The binder covered a largely nonpolar surface of a histidine triad (HIT) protein from Bacteroidota, formed by a short N-terminal helix and nearby loops, with charged and polar side chains around its rim.

Target sequence: MATIFTKIINGEIPSYKIAENDQFYAFLDINPLSKGHTLVVPKREVDYIFDLSDEELAAMHVFAKHVALIIESVIPCKRIGVAVMGLEVPHAHIHLIPITKESDMIISNPKLKLSSEEFTSISEKINRAFVERFEK

Starting binder, a 91-residue minibinder: QRSEERRELARRIERGIDALAALMARGPASPEAKRAAERLAERILENAKELIKRGVDKEALRDARFILLRLSAFYDVDFEEEAEELWKKIQ

Modelled complex:
């Protein structure tokens, strides 16, 4: 059975898309710790991130770096925090979280409540910036 | 055995999730689509509560929580309290 993230990748469940390449998909977390909180997922359905091949794992982090740099250019923050957890959905994912202080990374912190208009605005800004910088 | 009842409830939750996802994928919420989505969300919750009574299926409850949060974010509706209650049962 396809995971919820596979359904998002395939367009069966809508997402606030940030970026995409042949192997990876990035979209806004709709239960965010901060504005711009993004999930990077492999299109190949793998539960545990460390079950990816060395090559896939490396490529995933390079893609995540590119996405993080774009988020940082659009969202006011000091830097992008990076976390891997993976207990909520059985599909490998990297969290990219705009932060200003270390306590912004506490997973149990209250989550932001954003409107669909706010989510759309954020995702469109980041996606445009990503396309402009990495499109040839 | 009672395991068959749990599996049937999990399948009902899955079908409800698929119906809700299909509705949301069609585009922005009309008032009618929003009402239909809320009815589907309520059905998912009813089945999830019944499933909890018979034995927690963490995967089905995680998927239910996930789609409720997505519905809330896409249709500007509020199922966040219900999603949190499901999360408490998963932990």
């Amino acid at each position: 059975m396809a995971t919820i993230f596979t359904k998002i990748i395939n367009g069966e469940i809508p997402s606030y898309k940030i970026a995409e390449n042949d192997q990876f998909y990035a979209f806004l977390d709709i239960n965010p710790l901060s504005k711009g909180h993004t999930l990077v997922v492999p299109k190949r359905e793998v539960d545990y991130i460390f079950d990816l091949s060395d090559e896939e794992l490396a490529a995933m982090h390079v893609f995540a770096k590119h996405v993080a740099l774009i988020i940082e250019s659009v969202i006011p923050c000091k830097r992008i925090g990076v976390a891997v957890m993976g207990l909520e959905v059985p599909h490998a994912h990297i969290h990219l979280i705009p932060i200003t202080k270390e306590s912004d990374m506490i997973i149990s912190n209250p989550k932001l409540k954003l409107s669909s208009e706010e989510f759309t605005s954020i995702s469109e800004k980041i996606n445009r910036a990503f396309v402009e910088r990495f499109e040839k | 055995q009672r395991s068959e009842e749990r599996r049937e409830l999990a399948r009902r939750i899955e079908r409800g999730i698929d119906a809700l996802a299909a509705l949301m994928a069609r585009g922005p919420a009309s008032p009618e689509a929003k009402r239909a989505a809320e009815r589907l969300a309520e059905r998912i919750l009813e089945n999830a509560k019944e499933l909890i009574k018979r034995g927690v299926d963490k995967e089905a409850l995680r998927d239910a929580r996930f789609i409720l949060l997505r519905l809330s974010a896409f249709y500007d509706v509020d199922f966040e309290e219900e999603a949190e209650e499901l999360w408490k049962k998963i932990q």

The binder's helix 3 lay across the target's I4, F5, I8, I13, P14, Y16 and I30. Helix 1 reached the target's K7, while helix 4 and the preceding loop met the target's E88, K113 and S116. All structures and outcomes described here were computed, and none has been tested experimentally.

## Design 1

The edits were R65→Q + A73→E, both in helix 3. R65 had formed a salt bridge with the target's E88, while A73 had nestled against target I30 and F119, its backbone hydrogen-bonded to Y16. Predicted binding was greatly reduced. No reliable complex emerged, so new contacts could not be read. Forcing a charge into a tight nonpolar site and removing the salt bridge were both plausible causes.

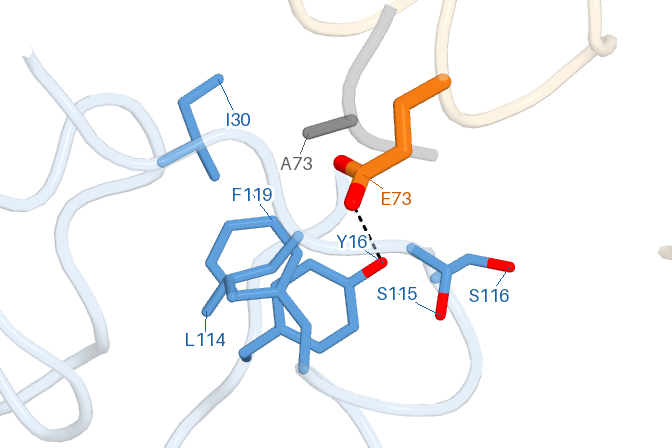
A73→E near target Y16, I30 and F119, with the old side chain gray, the new one orange and target residues blue. Dashes in these pictures mark polar contacts in a single prediction; a bond that most other predictions lack is treated as absent in the text.

## Design 2

In R62→V + E80→D, the arginine had only grazed the target's L87 and E88, and the helix 4 glutamate had paired with target K113. The modelled interaction got weaker. D80 kept that salt bridge and V62 brushed E88. The cost may have arisen elsewhere, as binder D18 lost its salt bridge to target K7, and binder A21 and I67 left target I13.

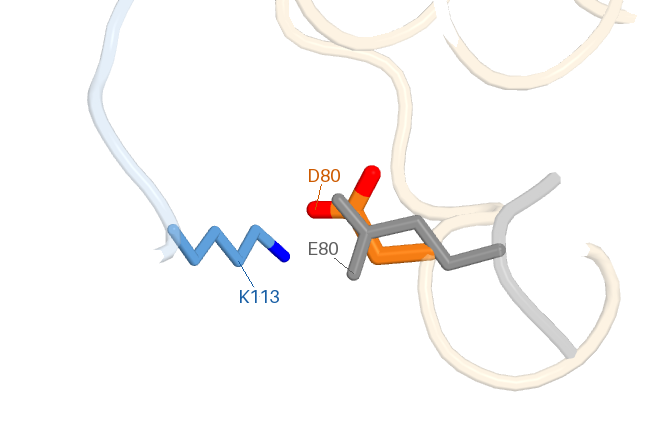
E80→D beside the target's K113.

## Design 3

R62→E + F66→L replaced the same arginine and a helix 3 ring that had rested on the target's I4, F5 and I8. This was expected to be a much weaker binder. E62 sat against the target's like-charged E88, and L66 reached only I4. Repulsion and a poorly filled hydrophobic patch probably both contributed.

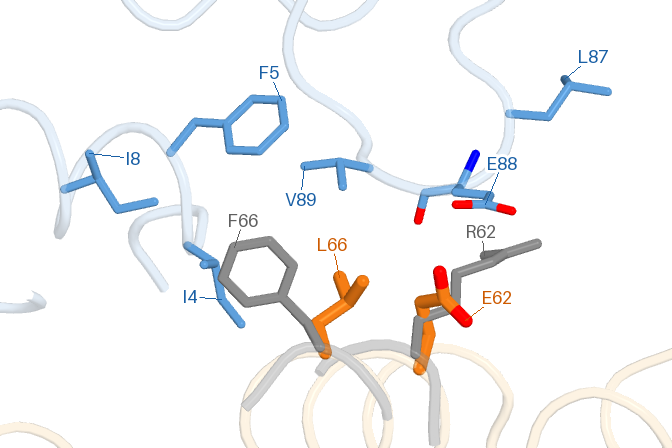
F66→L and R62→E with target I4, F5, I8 and E88.

## Design 4

This design combined I17→M + R70→H + D76→T. I17 had made no lasting contact, R70 had touched target I8 and I30 and hydrogen-bonded to the P14 backbone, and loop residue D76 had bonded to both backbone and side chain of target S116. The edits were predicted to diminish binding. M17 skimmed target I4, H70 traded I8 for packing on I13 and P14, and T76 lost the bond to the serine side chain, perhaps loosening the loop's hold.

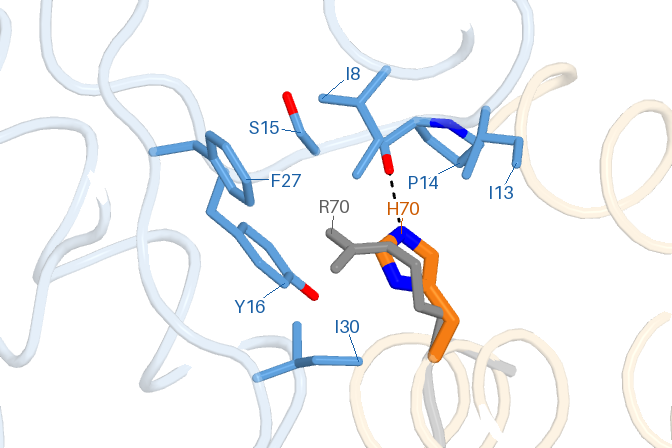
R70→H among target I8, I13, P14 and I30.

## Design 5

A21→L + A22→E altered helix 1, where A21 had leaned on the target's I13 and A22 had just reached its E12. Predicted binding fell sharply, and the binder could not be placed with confidence. Leucine may have been too bulky for the gap, or glutamate may have been repelled by E12.

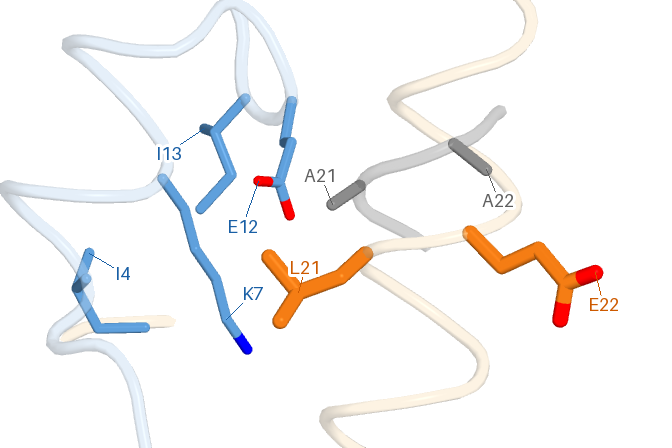
A21→L and A22→E facing target K7, E12 and I13.

## Design 6

Next came A25→R + R70→T. A25 had lightly touched the target's P14, and R70 had stretched over target I8 and I30 to the P14 backbone. The pair was predicted to boost binding, and both edits were carried forward.

The new side chains explained little: R25 found no steady partner and T70 merely grazed target I30. However, binder L69 now met target I30 and N31, and binder F66 met target I13, although some other contacts lapsed. Removing the long arginine possibly let helix 3 settle differently.

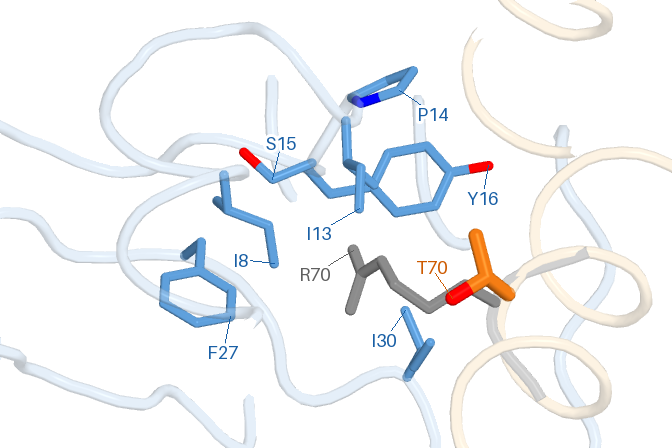
R70→T with target I8, P14 and I30.

## Design 7

A73→V + D76→S changed the alanine lying against target I30 and F119 and the aspartate bonded to target S116. Compared with design 6, the modelled interaction got far weaker, with no trustworthy arrangement to inspect. Even valine may have crowded position 73, and its branched side chain is less suited to helices. Serine also lacked aspartate's charge and reach.

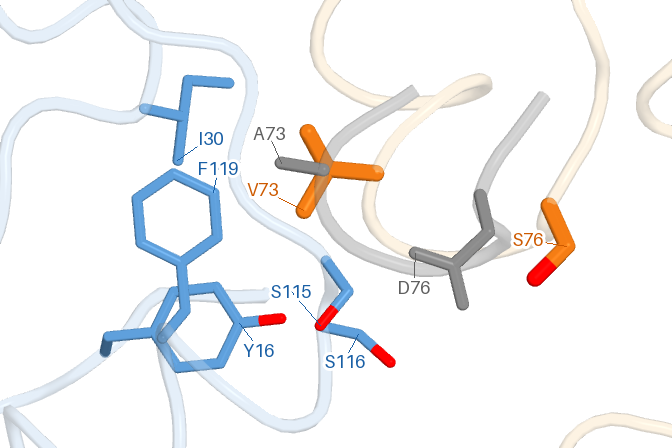
A73→V and D76→S near target Y16, I30, S116 and F119.

## Design 8

The edits were R25→V + A73→M + W87→N. R25 had lacked a stable contact, A73 had adjoined target Y16, I30 and F119, and W87 in helix 4 had covered target L87 and E88. A much weaker binder was expected. The complex was too uncertain to interpret, but methionine's bulk and the missing tryptophan surface were reasonable suspects.

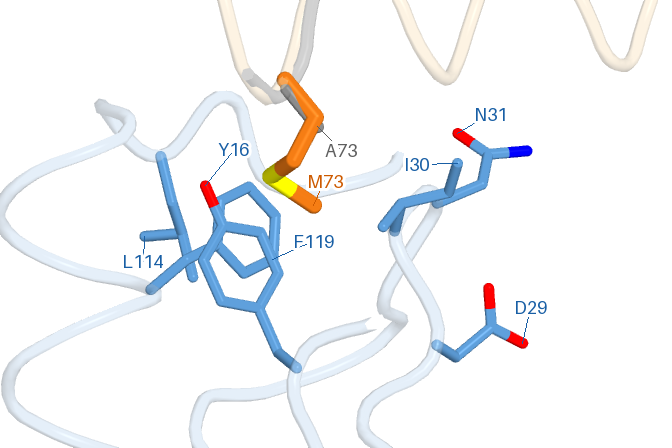
A73→M, with the variant laid onto the earlier design's pose, near target Y16, I30 and F119.

## Design 9

D76→N + E84→D made two conservative swaps. D76 had engaged the target's S115 and S116, and E84 had hydrogen-bonded to its N31. Predicted binding was strongly reduced. N76 still bonded to S116 and added target E117, whereas the shorter D84 lost N31. That loss may have mattered, as may neutralizing position 76, since a negative charge suits the start of a helix, where S116 lay.

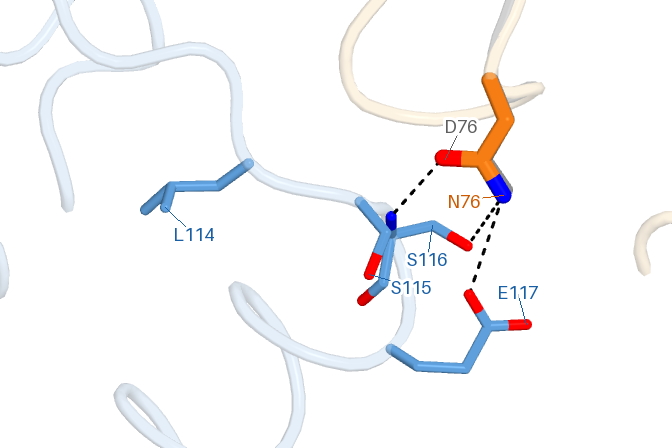
D76→N beside target S115, S116 and E117.

## Design 10

F66→Y + F74→Y added a hydroxyl to each of two helix 3 rings. F66 had contacted target I4, I8 and I13, and F74 had lain along target P14, S15 and Y16. The edits were predicted to diminish binding greatly. Y66 touched I4, F5, I8 and I30, and Y74 retained P14 and Y16, so lost contacts hardly explained the result. Burying hydroxyls without hydrogen-bond partners may have been costly.

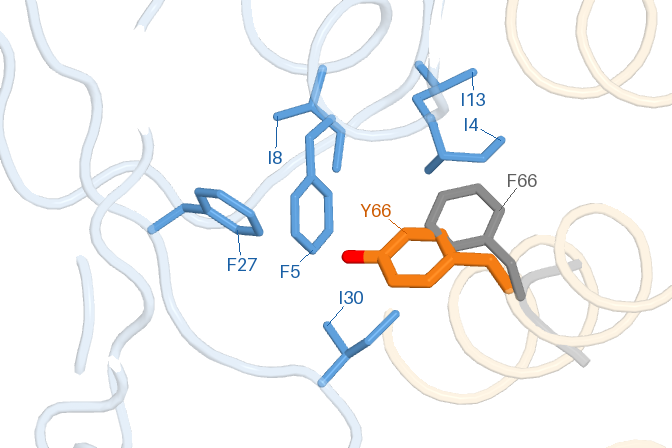
F66→Y among target I4, F5, I8 and I30.

## Design 11

In F74→G + E80→S + W87→E, the old residues had touched the target's P14 to Y16 stretch, K113, and L87 and E88, respectively. The modelled interaction became much weaker. G74 scarcely reached the target, S80 hydrogen-bonded to K113, and binder E87 brought its negative charge near target E88. An emptied ring site and charge repulsion were the likely penalties.

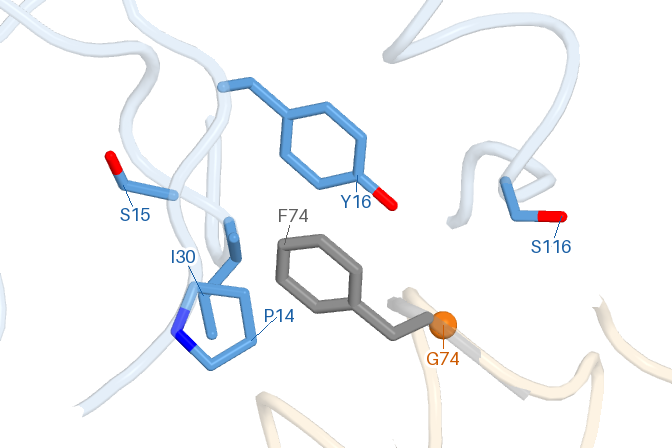
F74→G opposite target P14, S15 and Y16.

## Design 12

D63→F + A73→L enlarged two helix 3 residues. D63 had grazed target I4, and A73 had fitted against target I30 and F119. Predicted binding dropped steeply. F63 rested on I4 and L73 on I30, S116 and F119, but binder R65 lost its salt bridge to target E88 and binder F66 left target I8. The added bulk may have levered other parts of the interface apart.

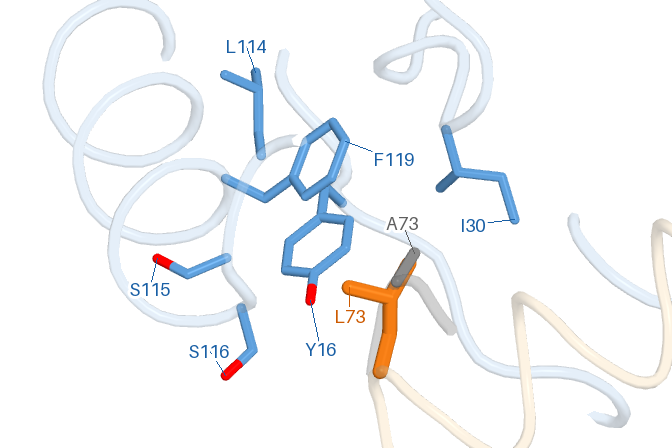
A73→L with target I30, S116 and F119.

## Design 13

E59→Q + R62→Y lay early in helix 3. E59 had had no regular partner, and R62 had hydrogen-bonded to the backbone of target L87. Predicted binding was improved, making this the best design so far, with both edits retained. Q59 bonded to the backbone of target E88, Y62 lay against L87 and E88, and binder R65 gained a bond to target N31. A neutral amide and a broad ring probably suited this partly acidic, partly nonpolar loop, though neither was tested alone.

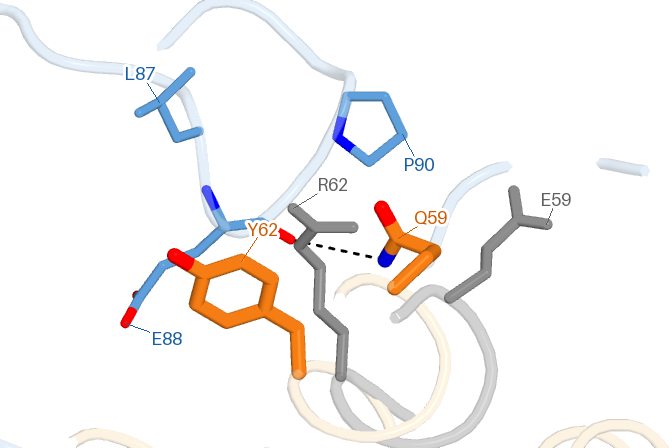
R62→Y and E59→Q beside target L87, E88 and P90.

## Design 14

This design introduced A21→G + E80→Y + W87→H. A21 had brushed target E12 and I13, E80 had rested on target K113, and W87 had only skimmed target E88 and S108. It was expected to be a stronger binder than design 13, and all three edits were kept.

Y80 lay against K113, while G21 and H87 made only glancing contact. Binder E14 and D18 gained salt bridges to target K7, although D18 also neared the like-charged target E12 and binder D78 lost its pairing with K113. Glycine may have made room for helix 1, and tyrosine may have suited lysine's hydrocarbon stem.

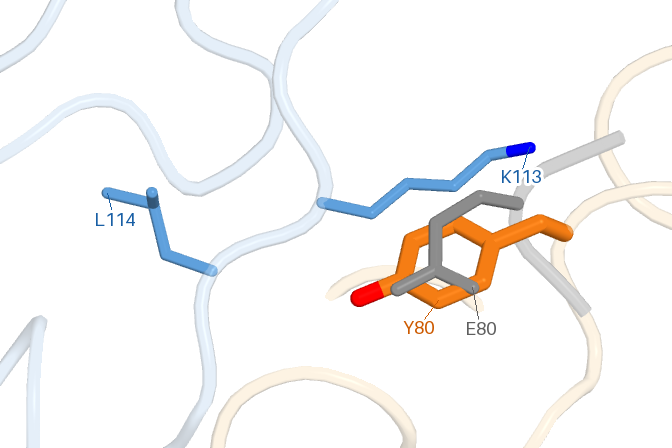
E80→Y next to target K113 and L114.

## Design 15

R15→E + A37→G + R43→E changed residues in helices 1 and 2 that had no persistent contact with the target. Predicted binding was essentially unchanged, and design 14 remained the best design so far. The replacements also stayed off the interface, and contacts gained and lost elsewhere apparently balanced out.

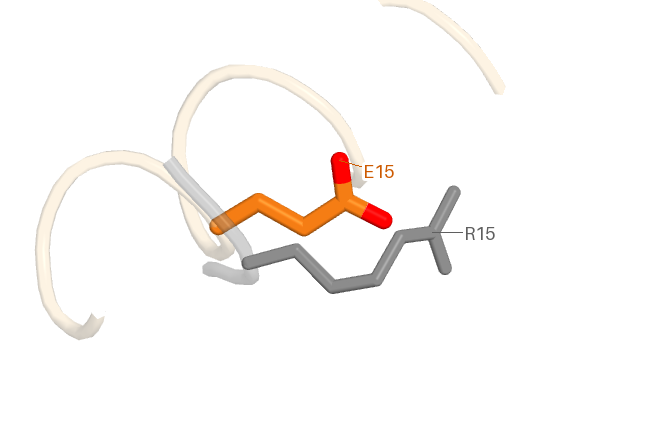
R15→E, with no target residue close enough to be drawn.

## Design 16

The edits were R25→L + F66→D + D76→E. By now R25 had bonded to the backbone of target E12, F66 had covered target I4, F5, I8 and I30, and D76 had still held target S116. The modelled interaction weakened greatly. L25 lost contact, D66 only grazed target I4 and V89, and E76 kept the hydrogen bonds but not the close packing. A carboxylate facing the hydrophobic patch was probably a major liability.

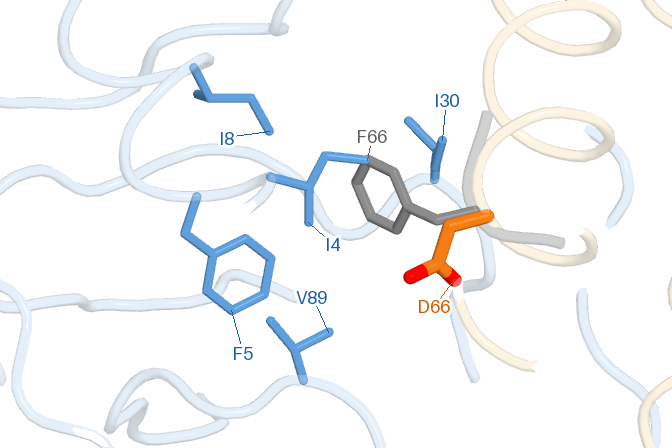
F66→D facing target I4, F5, I8, I30 and V89.

## Design 17

Q59→I + F74→L replaced the amide that had engaged target E88 and P90 and the ring that had lined target P14, S15 and Y16. The result was expected to be a far weaker binder. The binder shifted, leaving I59 on target M1 and L74 on target F119. Isoleucine could not supply the side-chain hydrogen bond, and leucine presumably could not stand in for a flat ring.

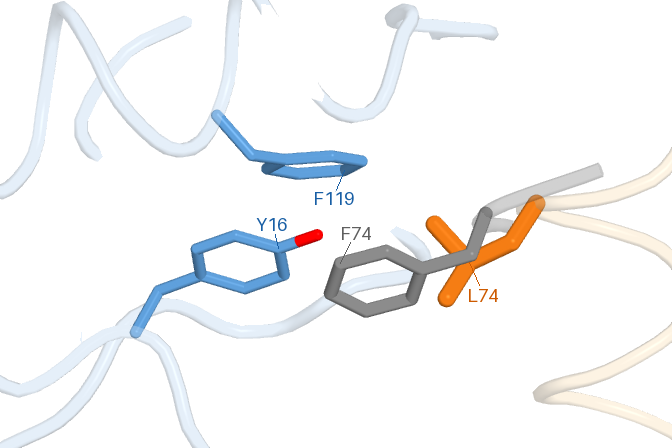
F74→L near target Y16 and F119, with the old binder laid onto the new pose.

## Design 18

In R25→T + F66→I + I67→D, R25 had bonded to target E12, F66 had spanned target I4, F5, I8 and I30, and I67 had touched target I13. These edits were predicted to diminish binding severely. T25 and D67 made no stable contact, I66 kept only I4, and binder Q59 lost its bond to target E88. Thinner hydrophobic coverage by helix 3 was a likely cause.

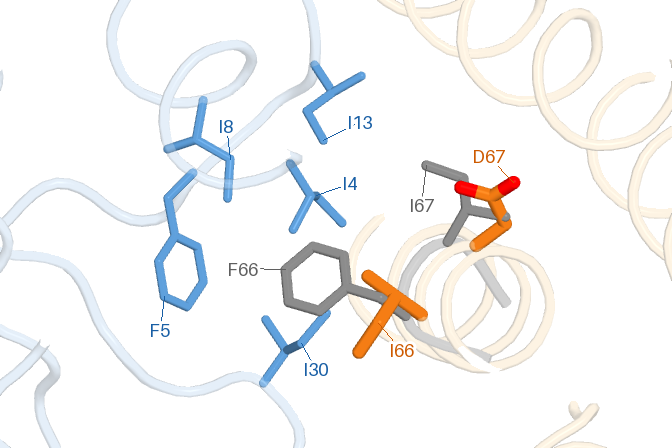
F66→I and I67→D with target I4, F5, I8, I13 and I30.

## The final design

Design 14 was the best overall, with predicted binding far stronger than at the start. It carried A21→G + A25→R + E59→Q + R62→Y + R70→T + E80→Y + W87→H.

Final sequence: QRSEERRELARRIERGIDALGALMRRGPASPEAKRAAERLAERILENAKELIKRGVDKQALYDARFILLTLSAFYDVDFYEEAEELHKKIQ

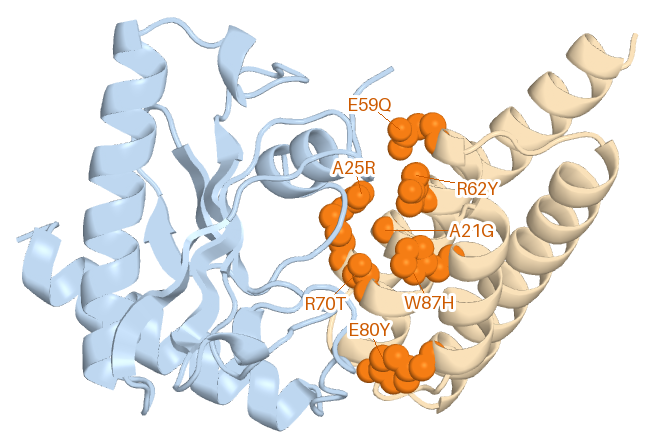
The whole final complex, with the target pale blue, the binder pale orange and side chains that differ from the start as orange spheres.

Because edits always came in groups, the preferences of single positions remained inferences. The predictions favored a nonpolar face on the binder's helix 3: phenylalanine at 66 over target I4, F5, I8 and I30, phenylalanine at 74 along target P14 to Y16, isoleucine at 67 and leucine at 69 alongside, and a small alanine at 73. Compact residues at binder positions 21 and 70 accompanied predicted gains.

At the rim, the predictions favored binder D76 at target S116, binder Q59, Y62 and R65 around target E88, binder Y80 against target K113, and helix 1 acids near target K7. They argued against enlarging position 73, replacing either phenylalanine even with tyrosine or leucine, exchanging D76, or placing acids on the hydrophobic patch or beside the target's E88.